# Mutating a minibinder against a Bacillus 5'-nucleotidase

The target was a 5'-nucleotidase from the Bacillus cereus group, represented by a sequence that may be a single domain of the enzyme. Its binding site brought together helical residues, including Lys25, Lys61, Val62, Ile86 and Glu87, and loop residues such as Gly26, Ile27, Asn63 and the terminal Met89.

Target sequence: MHNWKVTGVDTHSSEHKAVVDLVNKGILEIPKTEDGKYTNIASINTKDAITKEEIVALSQKVNINPNQFNHVKTKGEFYKKLNKIIEKM

Starting binder, 92 residues: SLPDGVPNALDAGDPNKIRHVFLQLGPLSVLIKLRGRRVRRILFMVNGQKERFSRRNKRRLIRAIRRALRRNRRDFFLRVRARVALRAAKRA

The binder met this site with three strands, carrying His20 and Phe22 on the first, Leu31 on the second, and Arg41 and Met45 on the third. A script chose the mutations, applying each set to the incumbent, the best design so far. All structures and binding effects here were computed, not measured.

## Valine in place of Phe22

Valine in place of the binder's Phe22 was a predicted step back from the incumbent. Phenylalanine had made a backbone hydrogen bond with the target's Lys25 while lying against Gly26, Ile27, Lys61 and Val62. The candidate could not be placed with confidence, perhaps because valine was too short to span that patch.

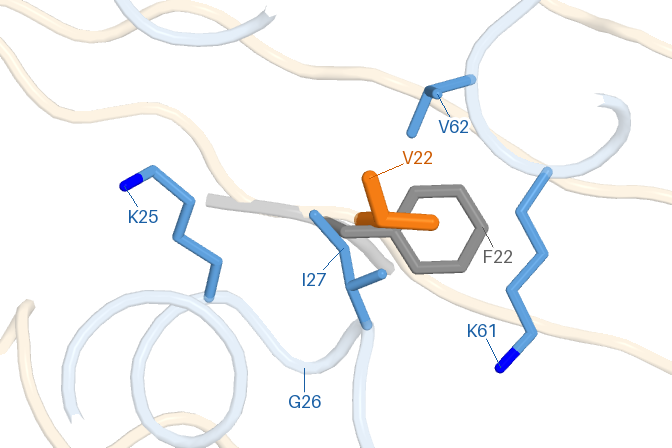
Valine in place of Phe22 near target Lys25, Gly26, Ile27, Lys61 and Val62, with the old side chain gray, the new one orange and target residues blue. Only one of the repeated predictions is pictured each time, with dashes for its possible hydrogen bonds; the text counts only contacts that most of the models share.

## Phenylalanine in place of both His20 and Met45

Phenylalanine in place of both His20 and Met45 seemed to diminish predicted affinity. Histidine had rested against the target's Lys25, Ile86 and Glu87, hydrogen bonding to the Ile86 backbone, while methionine lay on Val62 and Asn63. No reliable pose emerged. Phenylalanine's side chain cannot make that hydrogen bond, but either mutation could have been responsible.

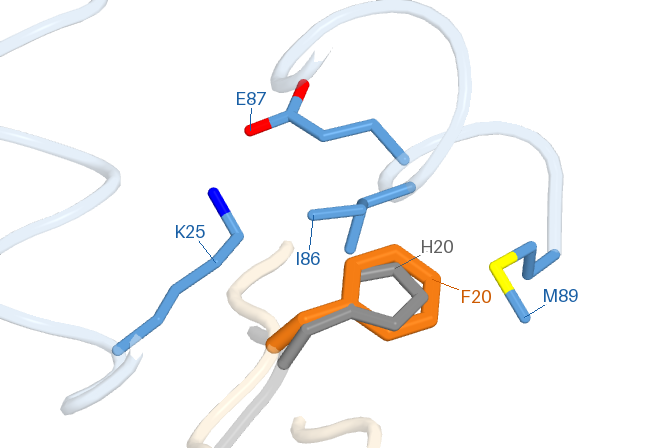
Phenylalanine in place of His20, laid onto the earlier pose, with target Lys25, Ile86, Glu87 and Met89.

## Leucine in place of Pro3

Leucine in place of the binder's Pro3 was expected to raise affinity greatly, and was carried forward. Proline had no lasting contact in this loop, and leucine only grazed the target's Met1 and Asn3. The pose shifted, however: binder Arg19 gained a salt bridge with target Glu87, Lys33 bonded to the Glu87 backbone, and Arg81 settled on Gly26, while Met45 left Val62. Removing proline's rigid ring may have let the binder seat differently.

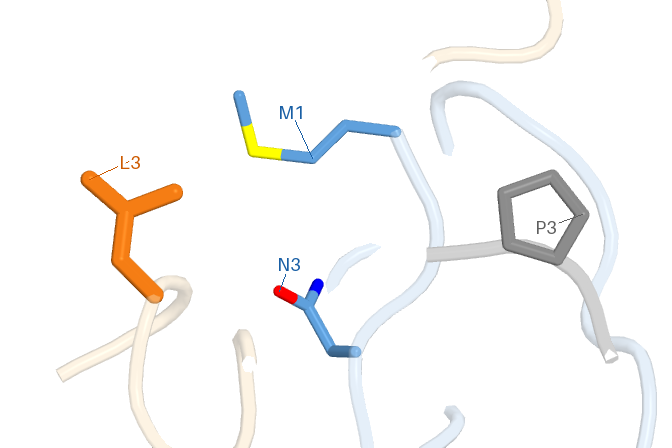
Leucine in place of Pro3 beside target Met1 and Asn3, with the old binder laid onto the new pose.

## Phenylalanine in place of Leu31

Phenylalanine in place of Leu31 had a strongly unfavorable computed effect on binding. Leucine had nestled against the target's Val62 and Met89, whereas the candidate found no dependable placement. Both side chains are hydrophobic, so size or shape was the likelier problem.

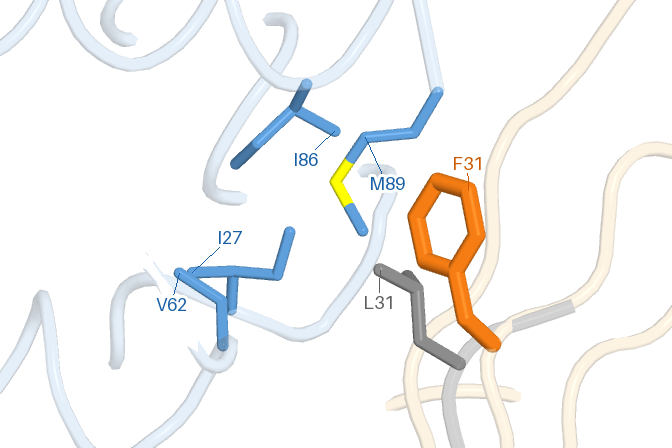
Phenylalanine in place of Leu31 among target Ile27, Val62, Ile86 and Met89.

## Valine in place of Leu2, threonine in place of Asn8

Valine in place of Leu2, with threonine in place of Asn8, appeared to boost modelled binding, and both joined the incumbent. Leu2 had made a backbone hydrogen bond to the target's Asn3, and Asn8 had brushed Asn24. Neither new loop residue kept a steady contact, and the links from binder Arg19 and Lys33 to target Glu87 disappeared. The contacts did not explain this gain.

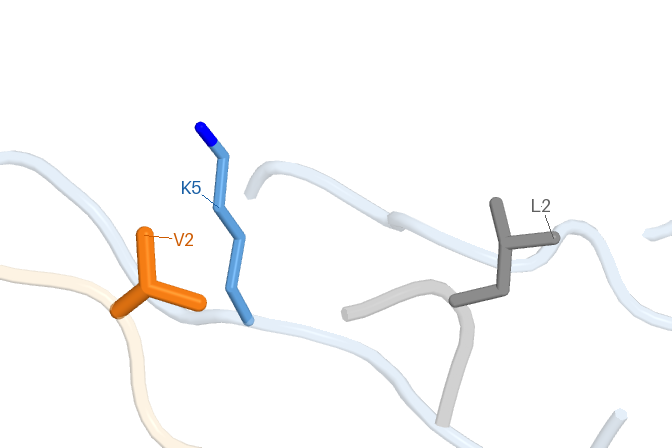
Valine in place of Leu2 near target Lys5, with the old binder laid onto the new pose.

## Valine in place of Arg41

With valine in place of Arg41, predicted affinity probably sank below the incumbent's. Arginine had by then only skimmed the target's Met89, and valine made no regular contact. The binder moved, bringing its Ile42 onto Met89 and its Leu43 onto Val62 and Asn63. It also lost the salt bridge from its Asp75 to target Lys32 and the packing of its Phe77 on Tyr38, which may have outweighed those gains.

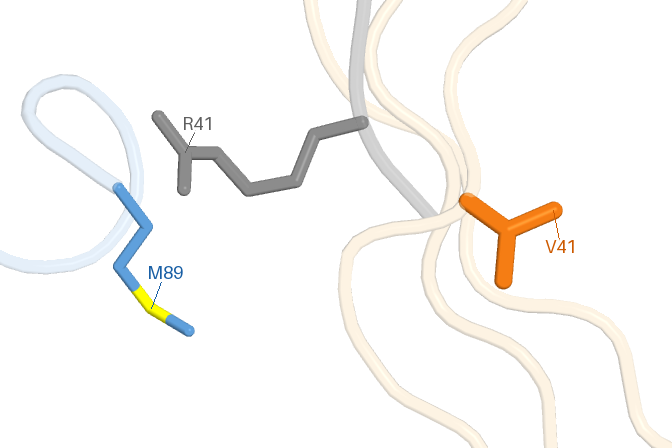
Valine in place of Arg41 beside target Met89.

## Valine in place of Leu43

Valine in place of Leu43 was a large predicted regression. This third-strand leucine had made only glancing contact with the target's Val62, Asn63 and Met89, yet shortening it left the pose uncertain. Such light contacts did little to explain so large a loss.

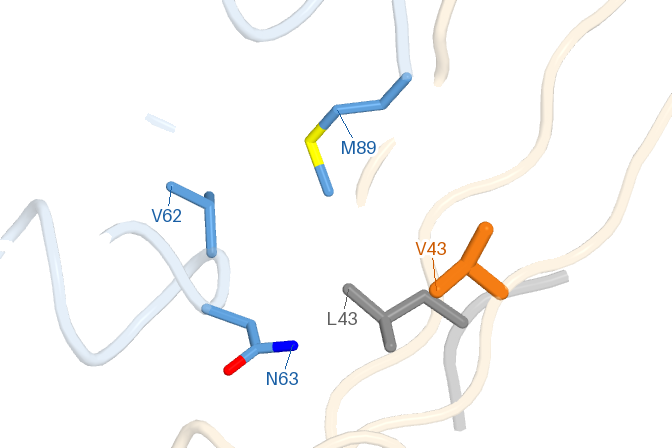
Valine in place of Leu43 near target Val62, Asn63 and Met89.

## Tryptophan in place of Phe22

Tryptophan in place of Phe22 seemed to cut predicted affinity sharply. Phenylalanine's backbone bond to the target's Lys25 and its packing from Gly26 across to Val62 gave way to an unreliable pose. With both a smaller and a larger residue faring worse, the patch appeared to need a particular shape.

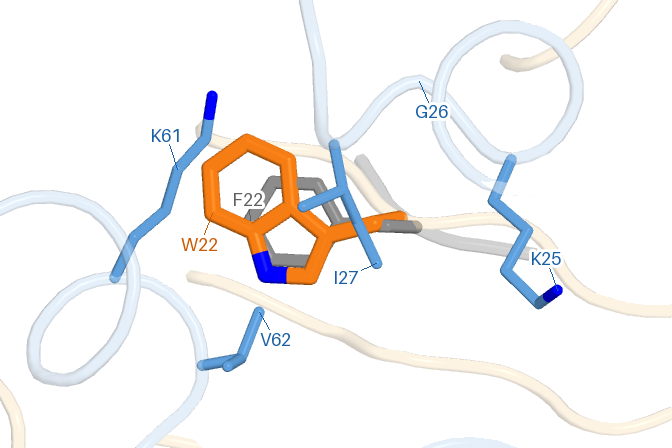
Tryptophan in place of Phe22 with target Lys25, Gly26, Ile27, Lys61 and Val62.

## Tryptophan in place of Phe77

Tryptophan in place of Phe77 was expected to lower affinity substantially. From the binder's second helix, phenylalanine had packed against the target's His2, Trp4 and Tyr38. The candidate had no convincing pose, possibly because the broad, rigid indole fitted poorly among those rings.

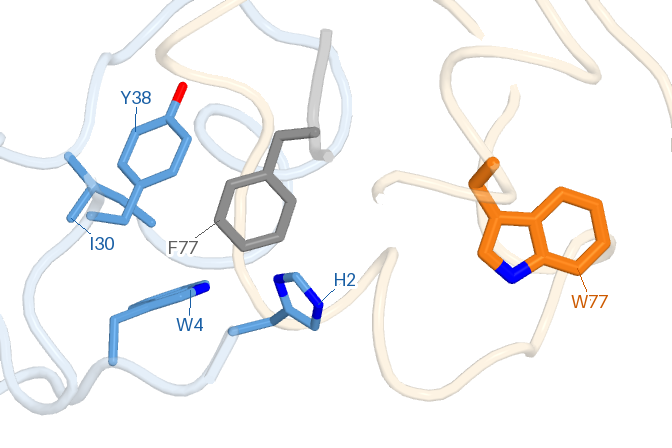
Tryptophan in place of Phe77, laid onto the earlier pose, with target His2, Trp4, Ile30 and Tyr38.

## Lysine in place of His20, isoleucine in place of Lys33

The computed effect of lysine in place of His20, with isoleucine in place of Lys33, was unfavorable. Lys20 kept histidine's target neighbors, added Met89 and formed a salt bridge with Glu87, but lacked the hydrogen bond to Ile86. Ile33 still touched Met89 but lost lysine's bond to its backbone.

As the pose shifted, binder Leu3 reached target Asn3 and Ile41, and Asp4 paired with the Trp4 backbone, while Asp75 left Lys32 and Phe77 left Tyr38. The new contacts apparently did not repay the lost ones.

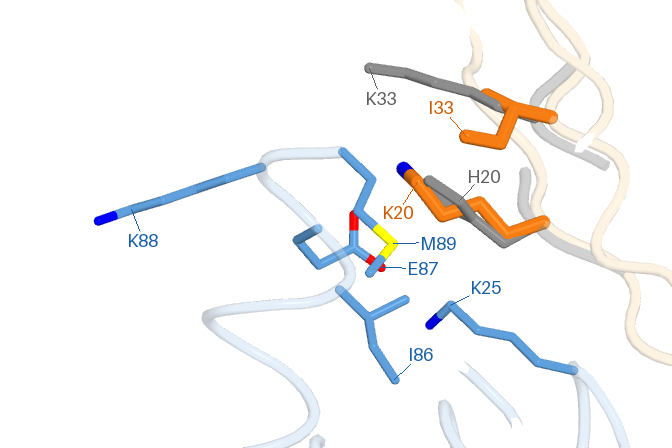
Lysine in place of His20 and isoleucine in place of Lys33, with target Lys25, Ile86, Glu87, Lys88 and Met89.

## Glutamine in place of Leu3, leucine in place of Phe77

Glutamine in place of Leu3, with leucine in place of Phe77, appeared to compromise modelled binding. Neither residue at position 3 held a steady contact. Leu77 merely brushed the target's Trp4 and Asn24, giving up phenylalanine's fuller packing. In the altered pose, binder Arg81 bonded to the backbones of target Val23 and Asn24, but Met45 left Asn63 and Asp75 left Lys32. Neither mutation could be blamed alone.

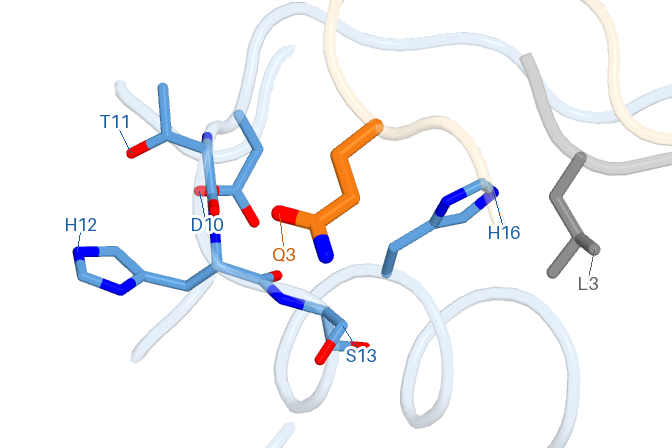
Glutamine in place of Leu3 near target Asp10, Thr11, His12, Ser13 and His16, with the old binder laid onto the new pose.

## Tyrosine in place of Met45

With tyrosine in place of Met45, predicted affinity probably fell far below the incumbent's. Methionine had lain against the target's Asn63, and the candidate's placement was doubtful. Together with the earlier phenylalanine here, this suggested that a flexible chain suited the spot better than a ring.

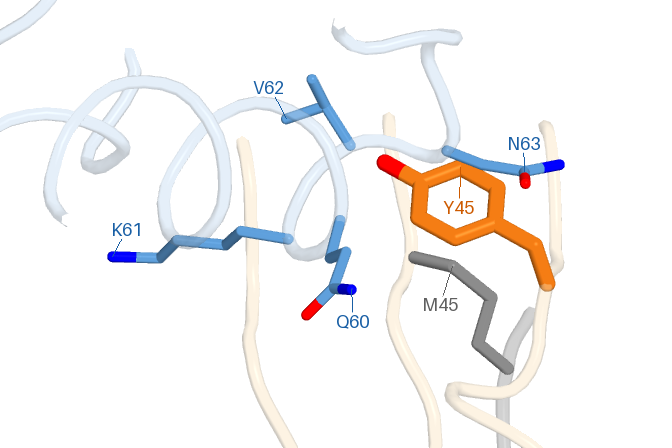
Tyrosine in place of Met45 beside target Gln60, Lys61, Val62 and Asn63.

## Tyrosine in place of Asp75

Tyrosine in place of Asp75 was a major setback in predicted binding. This loop aspartate had formed a salt bridge with the target's Lys32, and without it no trustworthy pose was found. The lost charge, the added bulk or a disturbed loop could each have contributed.

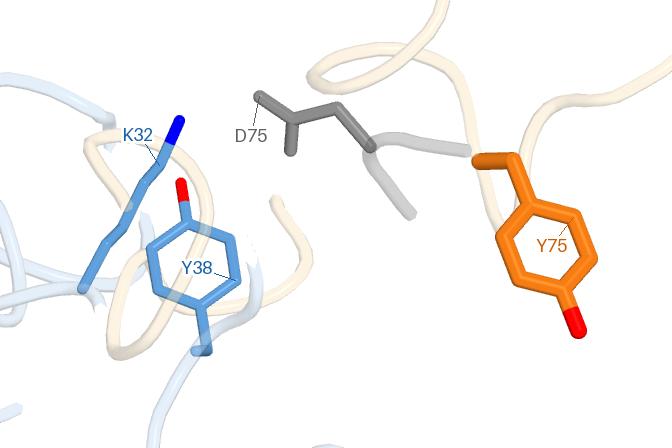
Tyrosine in place of Asp75, laid onto the earlier pose, with target Lys32 and Tyr38.

## Valine in place of Phe77

Valine in place of Phe77 seemed to weaken predicted affinity severely. Where phenylalanine had reached the target's His2, Trp4 and Tyr38, valine held onto nothing, probably for lack of length. The binder shifted, and although its Met45 regained Val62, its Asp75 lost Lys32 and its Arg81 lost Gly26.

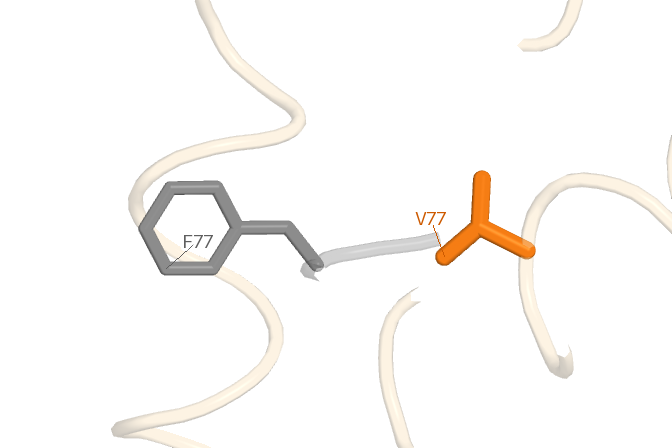
Valine in place of Phe77, with the old binder laid onto the new pose and no target residue close enough to draw.

## Arginine in place of Phe77

Arginine in place of Phe77 was expected to raise affinity, and this candidate became the incumbent. Phenylalanine's packing gave way to light contact with the target's His2, Trp4, Val23 and Asn24. The pose changed too, setting binder Leu3 against target Asn3 and binder Asp4 against Trp4. A long, flexible side chain may have permitted this seating while staying within reach of the target, so the benefit could have arisen away from the mutation.

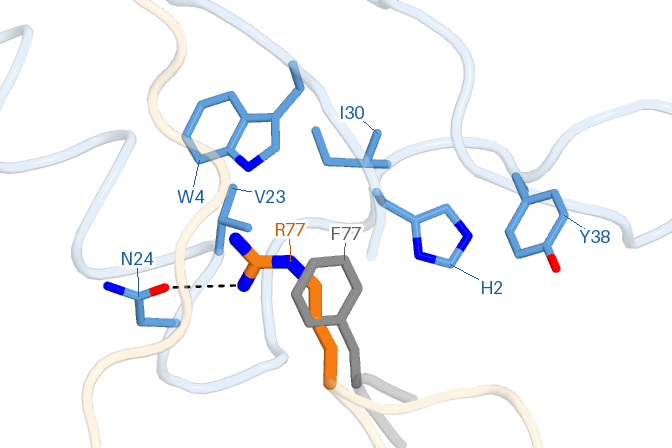
Arginine in place of Phe77 with target His2, Trp4, Val23, Asn24, Ile30 and Tyr38.

## Isoleucine in place of Phe22

Isoleucine in place of Phe22 was computed to be highly unfavorable for binding. Phenylalanine had still bonded to the target's Lys25 backbone and covered Gly26, Ile27 and Lys61, but the candidate's pose was unresolved. Like valine, isoleucine suits strands, yet it presumably could not replace a flat ring.

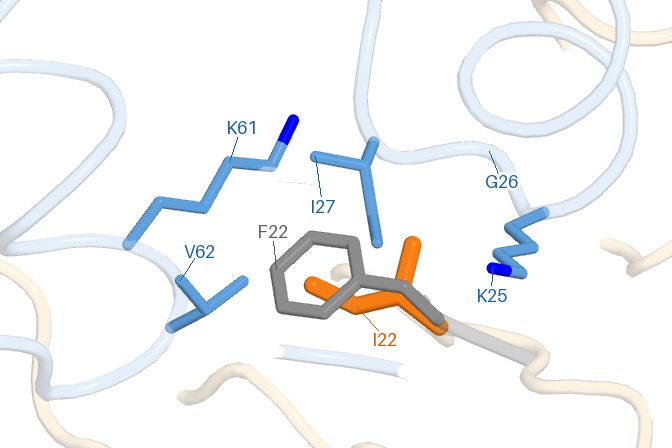
Isoleucine in place of Phe22 with target Lys25, Gly26, Ile27, Lys61 and Val62.

## Aspartate in place of Arg81

Aspartate in place of Arg81 appeared to compromise modelled binding badly. Arginine had stretched from the second helix to the target's Gly26, and its replacement left no credible pose. Aspartate is both shorter and oppositely charged, and either difference might have mattered.

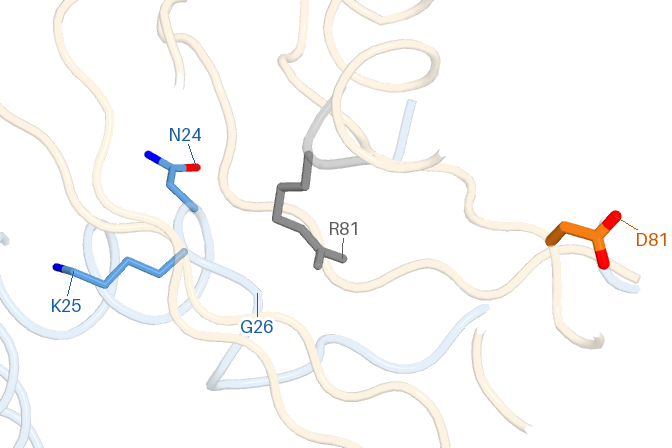
Aspartate in place of Arg81, laid onto the earlier pose, with target Asn24, Lys25 and Gly26.

## Methionine in place of Leu3, tryptophan in place of Phe22

With methionine in place of Leu3 and tryptophan in place of Phe22, predicted affinity probably dropped below the incumbent's. Methionine lost leucine's packing on the target's Asn3 and Ile41. Tryptophan found a pose this time, keeping the Lys25 backbone bond and the contacts with Ile27 and Lys61. It added a hydrogen bond to the Lys61 backbone but no longer covered Gly26. Lost packing at either position could have explained the decline.

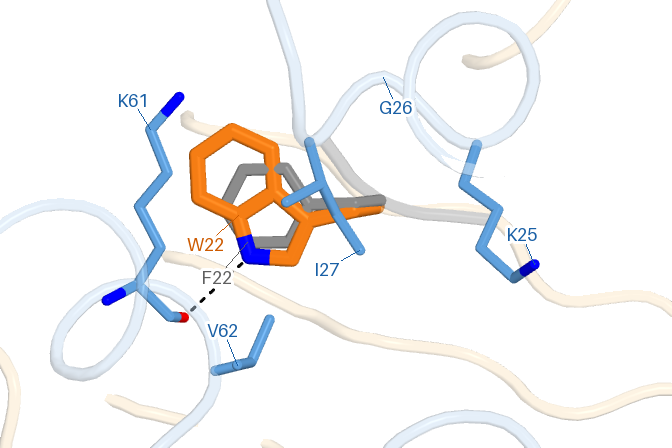
Tryptophan in place of Phe22 beside target Lys25, Gly26, Ile27, Lys61 and Val62.

## Leucine in place of His20, glutamate in place of Asp75

Leucine in place of His20, with glutamate in place of Asp75, was a steep predicted regression, with no secure pose. Asp75 no longer had a stable target contact, whereas His20 still packed on Lys25, Ile86 and Glu87 and bonded to the Ile86 backbone. That made histidine the more obvious loss, although the pairing left this unproven.

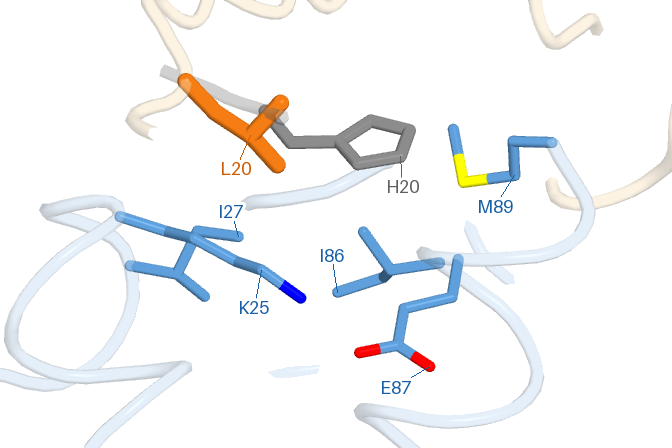
Leucine in place of His20 with target Lys25, Ile27, Ile86, Glu87 and Met89.

## What the predictions favored

The best design carried valine in place of Leu2, leucine in place of Pro3, threonine in place of Asn8 and arginine in place of Phe77. Its predicted binding was far better than the starting design's, and its interface was modelled with confidence.

Final binder: SVLDGVPTALDAGDPNKIRHVFLQLGPLSVLIKLRGRRVRRILFMVNGQKERFSRRNKRRLIRAIRRALRRNRRDFRLRVRARVALRAAKRA

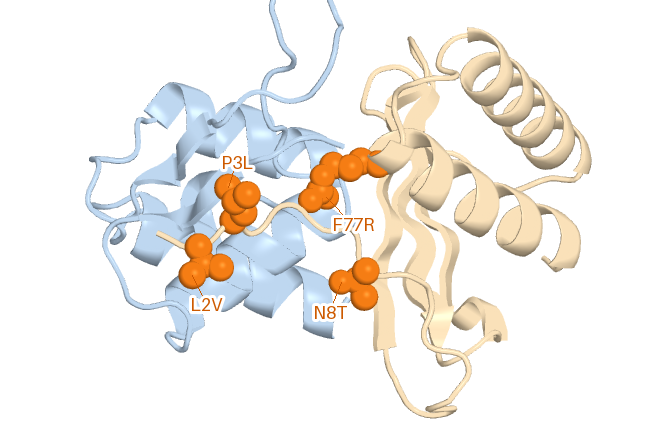
The final complex, with the target pale blue, the binder pale orange and side chains that differ from the start as orange spheres.

On the binder's strands, the predictions favored phenylalanine at 22, pairing with the target's Lys25 backbone and covering Gly26, Ile27 and Lys61. They also favored hydrogen-bonding side chains at 20 and 33, where histidine and lysine reached the backbones of Ile86 and Met89, although neither was mutated alone. Leucine suited positions 31 and 43, and flexible methionine suited 45, against target Asn63.

In the binder's opening loop, the models preferred leucine at 3, against target Asn3 and Ile41. Beside it, the unmutated Asp4 paired with the target's Trp4 backbone, packed on Trp4, Lys5 and Val20, and hydrogen bonded to Val6 and His16. Long arginine side chains were favored at binder positions 41, 77 and 81, the last resting on Gly26.

The predictions argued against larger aromatic residues at 22, 31, 45, 75 and 77, against short, branched ones at 22, 41, 43 and 77, and against aspartate at 81. Overall, they favored keeping the strand contacts intact while the opening loop and second helix adjusted around them.